The target was phosphoribosylformylglycinamidine synthase subunit PurS from Chitinophagaceae.

Target sequence: MTYTVQVKVMPLKELLDPQGKAVMGGLQNLGLGNIQDVRVGKNITLQVEANTPDQAKAIAEEASKKLLANPVMEYFEVVIS

Starting antibody Fv, numbered sequentially along each chain: VH: QVQLVQSGAEVKKPGSSVKVSCKASGGSLSDYYISWVRQAPGQGLEWMGWISPYDGKTNYAQKFQGRVIITADESSNTAYMELNSLKSEDTAVYYCAKIDLGNGSIFGHDETLALDIWGQGTMVTVSS VL: DIVLTQTPLSLPVSLGDQASISCRSSQSLDDGPGNIYLHWYLQKPGQSPKLLIYKVSNRDSGVPDRFSGSGSGTDFTLKISRVEAEDLGVYFCSQVQRSLRTTFGAGTKLELK

Predicted complex (target, then binder):
């Protein structure tokens, strides 16, 4: 059975996000100064063949650890839609 | 090209504090993490911590937690390292250095995270 | 924190020799999407350290091709194919782990016999 799995990848909360900083500066230049912080991540959609939702989640977690997230700078969350 | 210029040598007594400055030129300090690394005479390199000058977030090596305070002043483009309760074993050259964050990639890993630009070093001597 | 052990601590050479320096980590650095943040620095006498090799095997700009880095897991090596006078100094390996926490090896002094 094929499951749709979402993997959210974000910069570690204690680390500077250069892309978020650049986006925040752009928004402030457009007059949106009420925005106090911007953090930019990726949402990665997987189609996973598995027998159960829990198995699909485990496969996506393995993929995240091996490829989709850089553990030095990022964290991930796996969500089954 | 970013350059890091540090304050001059200091002689301190045990129990006092030292504050070393690290001024960036050729770029905005707020774009970089600044690490502090020390080297006792004839010894190796010892990482003390880093700061993000943009938002003031810091991370300290456990050995220095509670004694080191790393700060930054965006208006002067300068980072600072303050080490308190000095002992003779704190005699060392103190370096600031920039962490290379790369250009950002969605899946590629173009960041090196190496210390690619170093200050000239500041000798701090602790003697009675 | 991850401990880096360099061997030898002192490496006497003649100019033109091949030199090899080892860096061993207390736990595997091969962790996740293939990025190993293992770096080499050279500190010449009276100077600040300078980046030489980043991410195991990549030479920094201006570094001659006689320098090469290799390794994986816990074992890493810096080689100099033909030592020149400007190569003398202390070589440090370094690693960067989660949250950009950094450690250094103790250093290897490359010096003339």
């Amino acid at each position: 059975m094929t499951y749709t799995v979402q993997v959210k990848v974000m910069p570690l909360k204690e680390l500077l996000d250069p892309q978020g900083k650049a986006v925040m500066g752009g928004l402030q230049n457009l007059g949106l100064g009420n925005i106090q912080d911007v953090r930019v991540g990726k949402n990665i959609t997987l189609q996973v063949e598995a027998n159960t939702p829990d198995q699909a989640k485990a496969i996506a977690e393995e993929a995240s650890k091996k490829l989709l997230a850089n553990p030095v700078m990022e964290y991930f969350e796996v969500v089954i839609s | 090209q970013v350059q890091l210029v540090q304050s001059g040598a200091e002689v301190k007594k045990p129990g006092s504090s030292v504050k070393v400055s690290c001024k960036a030129s050729g770029g905005s300090l707020s774009d970089y993490y600044i690490s502090w690394v020390r080297q006792a005479p004839g010894q190796g390199l010892e990482w003390m911590g880093w700061i993000s000058p943009y938002d003031g977030k810091t991370n300290y090596a456990q050995k220095f937690q509670g004694r080191v305070i790393i700060t930054a002043d965006e208006s002067s483009n300068t980072a600072y390292m303050e080490l308190n309760s000095l002992k003779s074993e704190d005699t060392a050259v103190y370096y600031c250095a920039k962490i290379d964050l790369g250009n950002g990639s969605i899946f590629g890993h173009d960041e090196t995270l190496a210390l690619d630009i170093w200050g000239q070093g500041t000798m701090v001597t602790v003697s009675s | 924190d991850i401990v880096l052990t360099q061997t030898p601590l002192s490496l006497p050479v003649s100019l033109g020799d091949q030199a090899s320096i080892s860096c061993r980590s207390s736990q595997s650095l091969d962790d996740g999407p293939g990025n190993i943040y293992l770096h080499w620095y050279l500190q010449k006498p009276g100077q600040s350290p300078k980046l030489l090799i980043y991410k195991v095997s990549n030479r920094d700009s201006g570094v001659p091709d006689r320098f090469s880095g290799s390794g994986s897991g816990t074992d890493f090596t810096l080689k100099i194919s033909r030592v020149e006078a400007e190569d003398l100094g202390v070589y440090f390996c370094s690693q960067v782990q989660r949250s950009l926490r950094t450690t250094f090896g103790a250093g290897t002094k490359l010096e003339l016999k």

All structures and binding effects here were predicted from computer-built interfaces, and none was measured.

Trial 1 made heavy-chain Y33F and I106H: predicted binding deteriorated versus the starting design. Heavy-chain Y33, in CDR-H1, had rested against target L16 and hydrogen-bonded to its backbone, while heavy-chain I106, in CDR-H3, had only grazed target K42. Phenylalanine lacks the hydroxyl for that bond, but the variant could not be placed reliably on the target, so neither change could be singled out. The starting design remained the parent sequence, meaning the best so far and the base for the next trial.

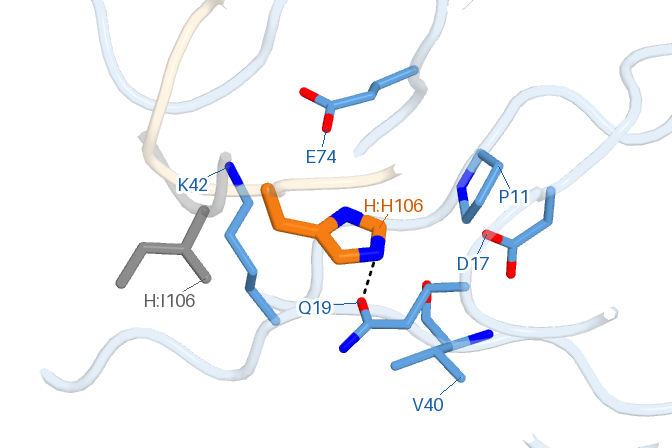
Heavy-chain I106H near target Q19, V40 and K42, with the old side chain gray, the new one orange and target residues blue. Here and below, any dashes link polar atoms that lie close in one sampled model; the text counts only contacts that most of the models share.

In trial 2, the heavy-chain Y33R and light-chain V96G changes hurt predicted binding. The first put a flexible, charged side chain where a ring had met target L16. The second removed a CDR-L3 side chain that had lightly touched target V72. Either could have been disruptive, but again there was no trustworthy model of the complex to inspect. Both were dropped.

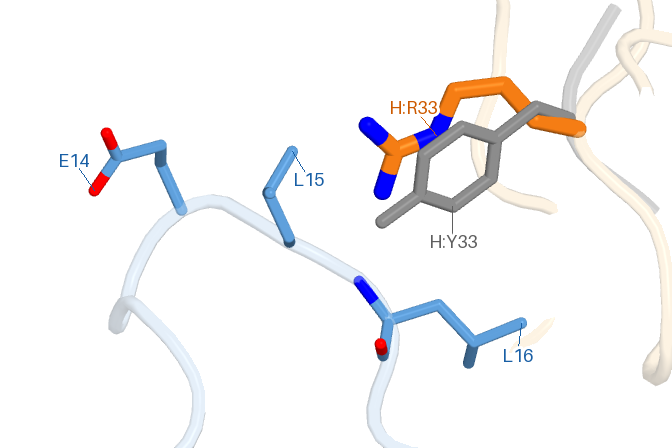
Heavy-chain Y33R beside target E14, L15 and L16.

For binding to the target, light-chain S99L in trial 3 was predicted to be beneficial. This CDR-L3 serine had touched target E14 and hydrogen-bonded to it. Leucine gave up that bond but lay against target L12, E14 and L15, keeping the backbone-to-backbone hydrogen bond with target V72. Covering the two target leucines was probably worth more than the small polar contact. S99L entered the parent sequence.

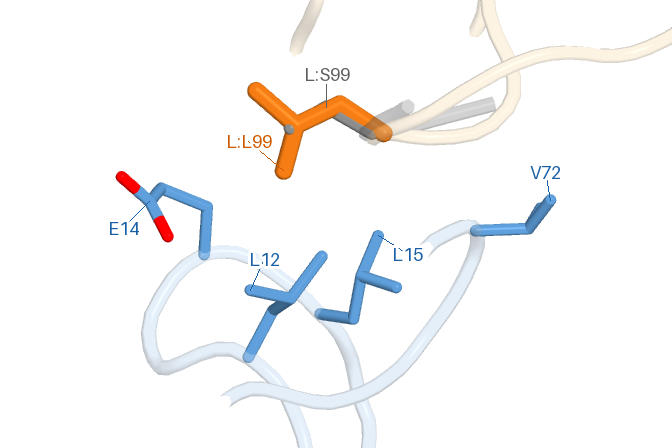
Light-chain S99L among target L12, E14, L15 and V72.

In trial 4, the form with heavy-chain Y33L and light-chain D31S was predicted to perform better than the parent sequence. Heavy-chain L33 made no consistent contact, giving up the tyrosine's packing against target L15 and L16 and its bond to the L16 backbone. However, heavy-chain L101 now met target L16. In CDR-L1, light-chain S31 settled against target P71, which the aspartate had only brushed. A small, uncharged residue may suit that proline better, although the trial did not separate the two effects. Both changes were carried forward.

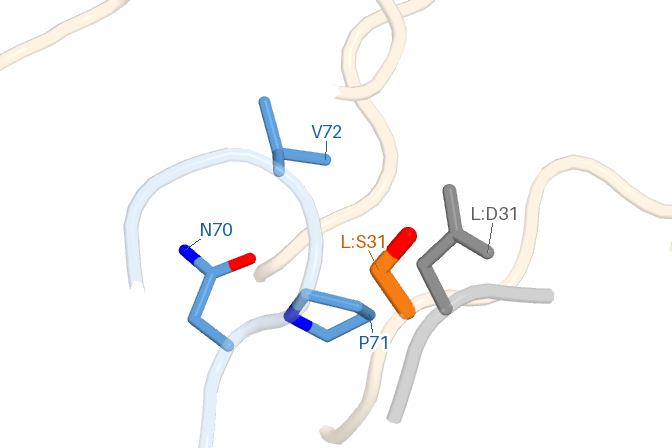
Light-chain D31S next to target N70, P71 and V72.

Trial 5 tested heavy-chain S30D, and the binding prediction was essentially unchanged. Both residues hydrogen-bonded to target K21 through their backbone, which may explain why the side chain mattered little. The added negative charge formed no salt bridge with that lysine, and a new contact between light-chain R98 and target P71 brought no evident benefit. The parent sequence kept its serine.

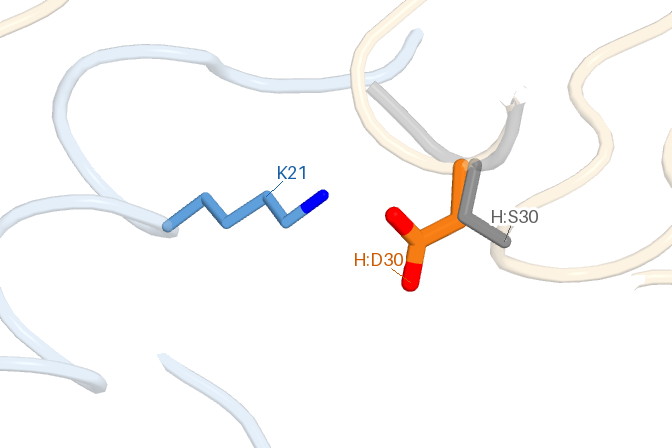
Heavy-chain S30D with target K21.

Carrying light-chain N35M and Y37G in trial 6, the antibody was predicted to be a weaker binder than the parent sequence. In CDR-L1, N35 had leaned on target N70, while Y37 had hydrogen-bonded to that same residue and touched target V72. The variant yielded no dependable bound structure. Losing the whole tyrosine side chain was a plausible cause, but replacing the polar asparagine could also have contributed. Neither change was kept.

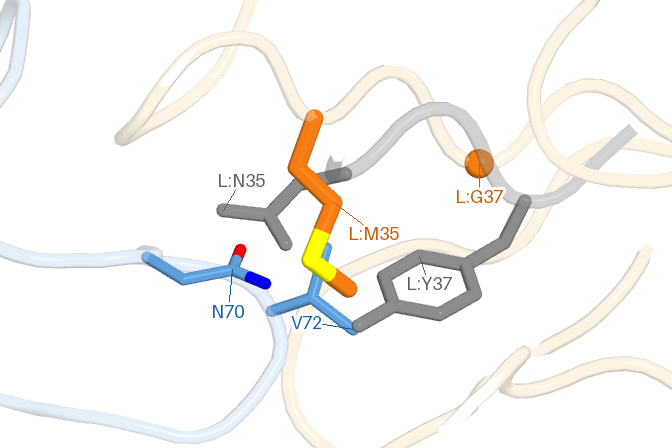
Light-chain N35M and Y37G with target N70 and V72.

Trial 7 made light-chain Y37F alone: predicted binding deteriorated versus the parent sequence. The ring still met target V72, but the hydrogen bond to target N70 was gone, and light-chain L99 lost contact with target L15. Since only a hydroxyl had been removed, this was good evidence that the site favored a polar tip on the ring. Tyrosine stayed.

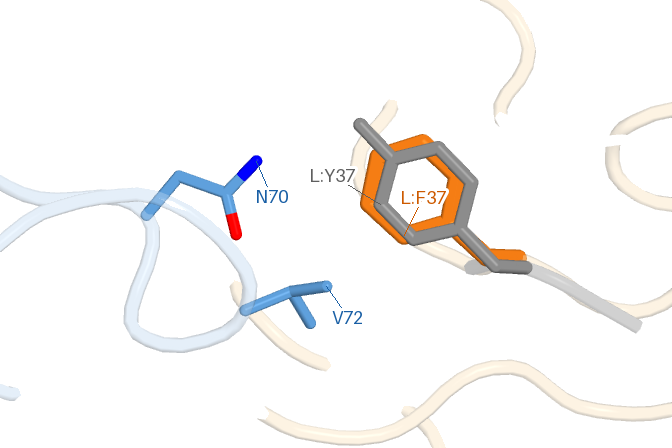
Light-chain Y37F beside target N70 and V72.

In trial 8, the heavy-chain S52G and light-chain L99Y changes were neutral for predicted binding. Heavy-chain S52, in CDR-H2, had only skimmed target L16, and glycine made no lasting contact. Light-chain Y99 still covered target L12 and E14 and held the backbone bond to V72, though it no longer met L15. Packing against target N70 also passed from light-chain N35 to P33. Position 99 seemed to have room for a ring, but the parent sequence was retained.

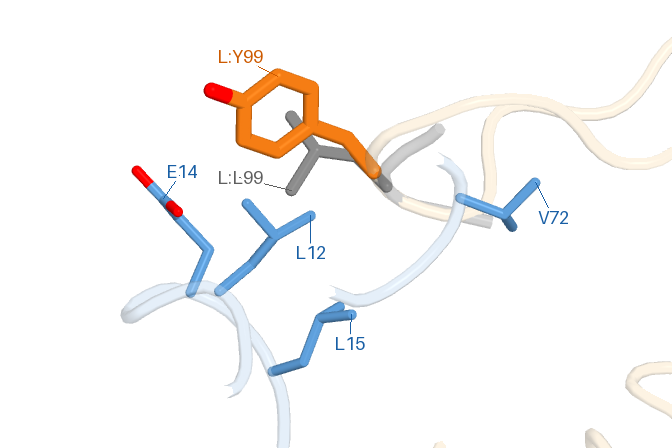
Light-chain L99Y among target L12, E14, L15 and V72.

For binding to the target, light-chain S31D with R98E in trial 9 was computed to be detrimental. Light-chain R98, in CDR-L3, had lain against target L12 and hydrogen-bonded to the backbones of target P71 and E74. Glutamate, which is shorter and cannot donate those bonds, merely brushed target P71 and V72. Light-chain D31 also drew back from P71, and light-chain L99 lost target L15. Added negative charge near target E74 may have been a further cost, but the changes were not tested separately. Both were discarded.

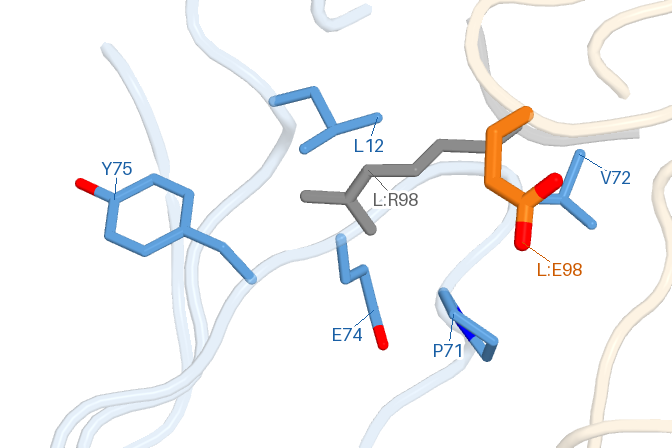
Light-chain R98E with target L12, P71, V72, E74 and Y75.

Against the target, the trial 10 form with heavy-chain L113G and light-chain L38F was predicted to perform worse than the parent sequence. Glycine removed the CDR-H3 leucine's hydrophobic contact with target M73, although light-chain L100 now reached that methionine. Light-chain position 38 had no stable target contact before or after, while nearby Y37 took over from N35 in packing against target N70. The loss could have reflected poorer coverage of M73, an indirect effect of the bulkier phenylalanine, or both. The pair was set aside.

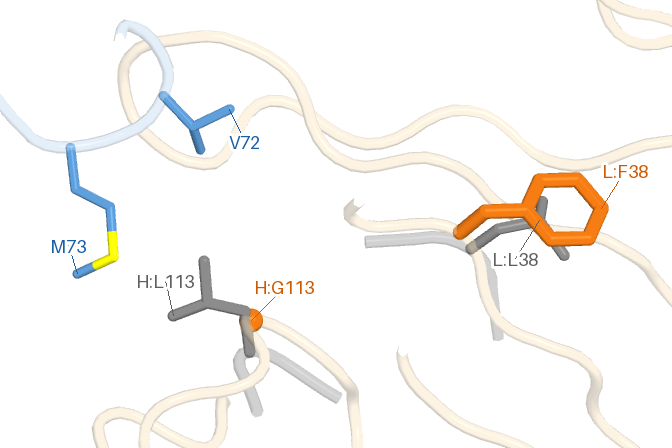
Heavy-chain L113G and light-chain L38F with target V72 and M73.

Trial 11 tested light-chain L99R, and the binding prediction was about level with the parent sequence. Arginine gave up target L12 and L15 but still lay along E14, formed a salt bridge with it, and kept the backbone bond to target V72. Elsewhere, heavy-chain H109 gained target M73 and heavy-chain Y54 lost target L16. The charge pairing apparently offset the lost hydrophobic contact. Leucine remained in place.

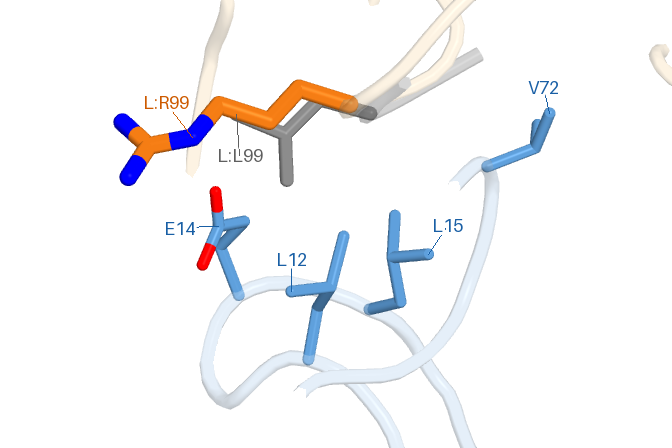
Light-chain L99R among target L12, E14, L15 and V72.

Carrying heavy-chain L29I and L101Y in trial 12, the antibody was predicted to be a far stronger binder than the parent sequence. Position 29 made no regular target contact with either residue. In CDR-H3, Y101 preserved the leucine's packing against target L16 and P18 and added a hydrogen bond to the L16 backbone. Meanwhile, heavy-chain K57 traded its bond to the target K13 backbone for contact with L15, and heavy-chain E111 left target M73. A ring that could both cover nonpolar residues and bond to the loop's backbone was the likeliest explanation, though an indirect contribution from L29I could not be excluded. Both changes joined the parent sequence.

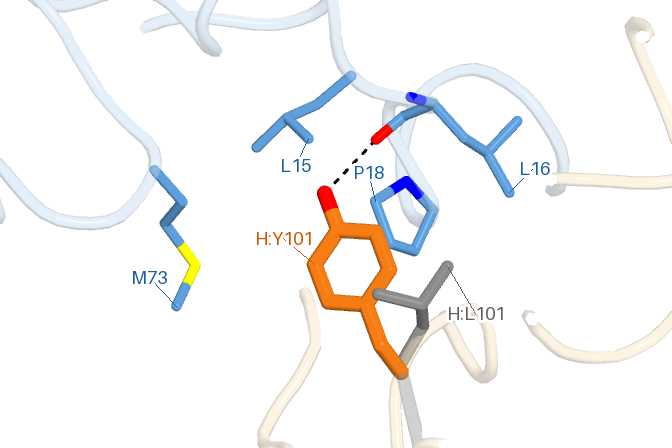
Heavy-chain L101Y with target L15, L16, P18 and M73.

Trial 13 made heavy-chain T112S and light-chain I36T: predicted binding held steady versus the parent sequence. Although they sat in CDR-H3 and CDR-L1, neither position consistently engaged the target before or after, which fitted the flat result. Heavy-chain I106 lost its contact with target V23 at no clear cost. Neither change was adopted.

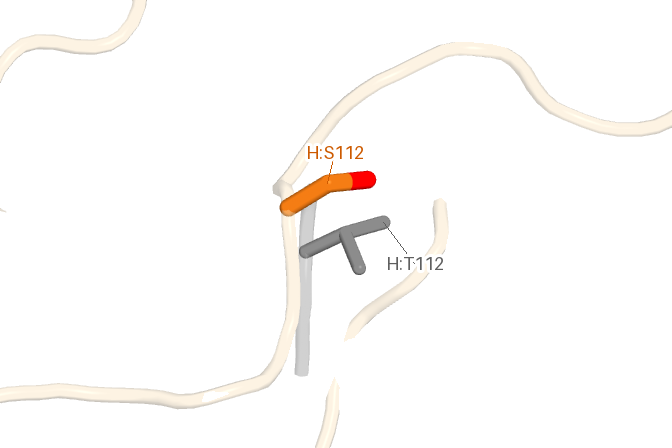
Heavy-chain T112S, with no target residue close enough to be drawn.

In trial 14, the heavy-chain H109R and light-chain R98M changes hurt predicted binding severely. Heavy-chain R109 kept the histidine's contact with target P18 and added a salt bridge to target E74. Light-chain M98 still touched target L12 but lost the hydrogen bonds to the P71 and E74 backbones. Those bonds may have been worth much more than the new salt bridge, though R109 could have carried a cost of its own. The parent sequence stood.

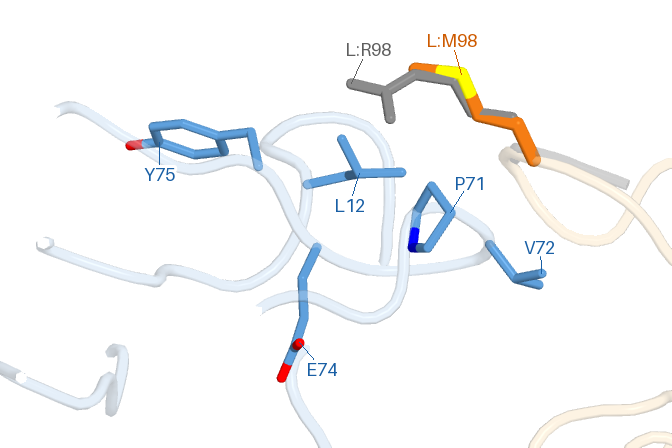
Light-chain R98M with target L12, P71, V72, E74 and Y75.

For binding to the target, heavy-chain Y101R in trial 15 was predicted to be detrimental. Arginine retained the hydrogen bond to the target L16 backbone and the contact with P18, but no longer packed against L16. The contacts of heavy-chain K57 and E111 that had shifted in trial 12 reverted. This single change suggested that the hydrogen bond was not enough without the ring's coverage of L16. Tyrosine was kept.

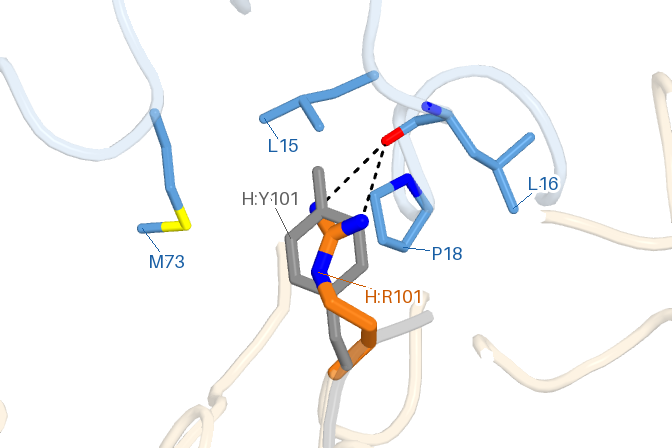
Heavy-chain Y101R with target L15, L16, P18 and M73.

In trial 16, the form with light-chain P33W and R98M was predicted to perform worse than the parent sequence. Light-chain P33 had rested on target L67. Tryptophan instead packed against target L68 and hydrogen-bonded to the backbones of both leucines. Light-chain S31 gained a bond to target N70 as light-chain N35 lost contact there, and heavy-chain E111 regained target M73. Yet light-chain M98 again held only target L12, without the arginine's backbone bonds. The recurring loss pointed toward R98, although it was never changed alone. Neither change was carried forward.

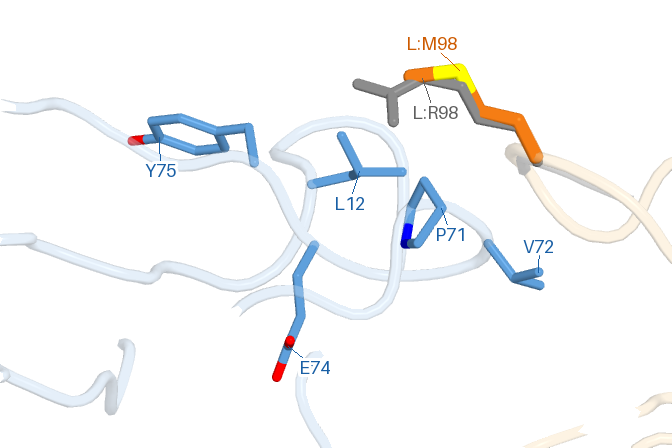
Light-chain R98M beside target L12, P71, V72, E74 and Y75.

Trial 17 tested heavy-chain G102N and light-chain S31D, and the prediction was for weakened binding. Heavy-chain G102 had sat at the edge of target L16, P18 and K21, whereas asparagine grazed only P18. Light-chain D31 kept the serine's contact with target P71 this time. Elsewhere, heavy-chain I106 lost target V23, heavy-chain H109 lost target P18, and light-chain N35 lost target N70. Replacing glycine may have reshaped CDR-H3, but the contacts did not settle which change was responsible. Both were rejected.

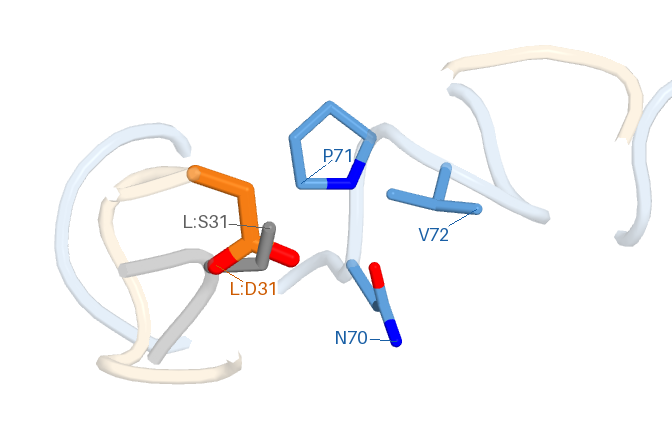
Light-chain S31D next to target N70, P71 and V72.

The best design overall came from trial 12 and was predicted to bind far better than the start, with a confidently modelled interface. It carried heavy-chain L29I, Y33L and L101Y, plus light-chain D31S and S99L.

Final sequence: VH: QVQLVQSGAEVKKPGSSVKVSCKASGGSISDYLISWVRQAPGQGLEWMGWISPYDGKTNYAQKFQGRVIITADESSNTAYMELNSLKSEDTAVYYCAKIDYGNGSIFGHDETLALDIWGQGTMVTVSS VL: DIVLTQTPLSLPVSLGDQASISCRSSQSLDSGPGNIYLHWYLQKPGQSPKLLIYKVSNRDSGVPDRFSGSGSGTDFTLKISRVEAEDLGVYFCSQVQRLLRTTFGAGTKLELK

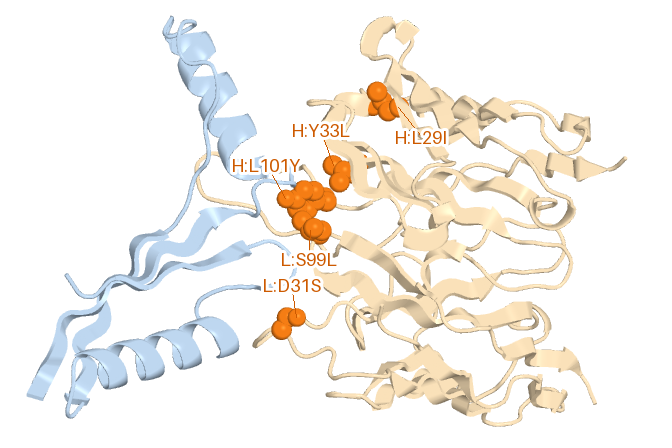
The whole final complex, with the target pale blue, the antibody pale orange and side chains that differ from the start as orange spheres.

Taken together, the predictions favored a binder that covered the nonpolar residues of two target loops, L12 to L16 and L67 to M73, while hydrogen-bonding to their backbones. On the first, heavy-chain position 101 did best as tyrosine, which supplied both kinds of contact at target L16. Light-chain position 99 favored something larger than serine, with leucine, arginine and, in a paired change, tyrosine faring alike. Heavy-chain W50, Y54 and K57 and light-chain L100 completed that patch, and heavy-chain D31 paired with target K21, though none of these was varied.

Around the second loop, the predictions favored light-chain Y37 with its hydroxyl on target N70. Paired changes also supported arginine at light-chain 98 for the target P71 and E74 backbones, a small neutral residue at light-chain 31, and hydrophobic heavy-chain L113 over target M73. The things to avoid were removing those side-chain hydrogen bonds, cutting well-packed side chains down to glycine and, less certainly, placing acidic residues near target P71 or enlarging heavy-chain G102. No variant that added a salt bridge improved predicted binding.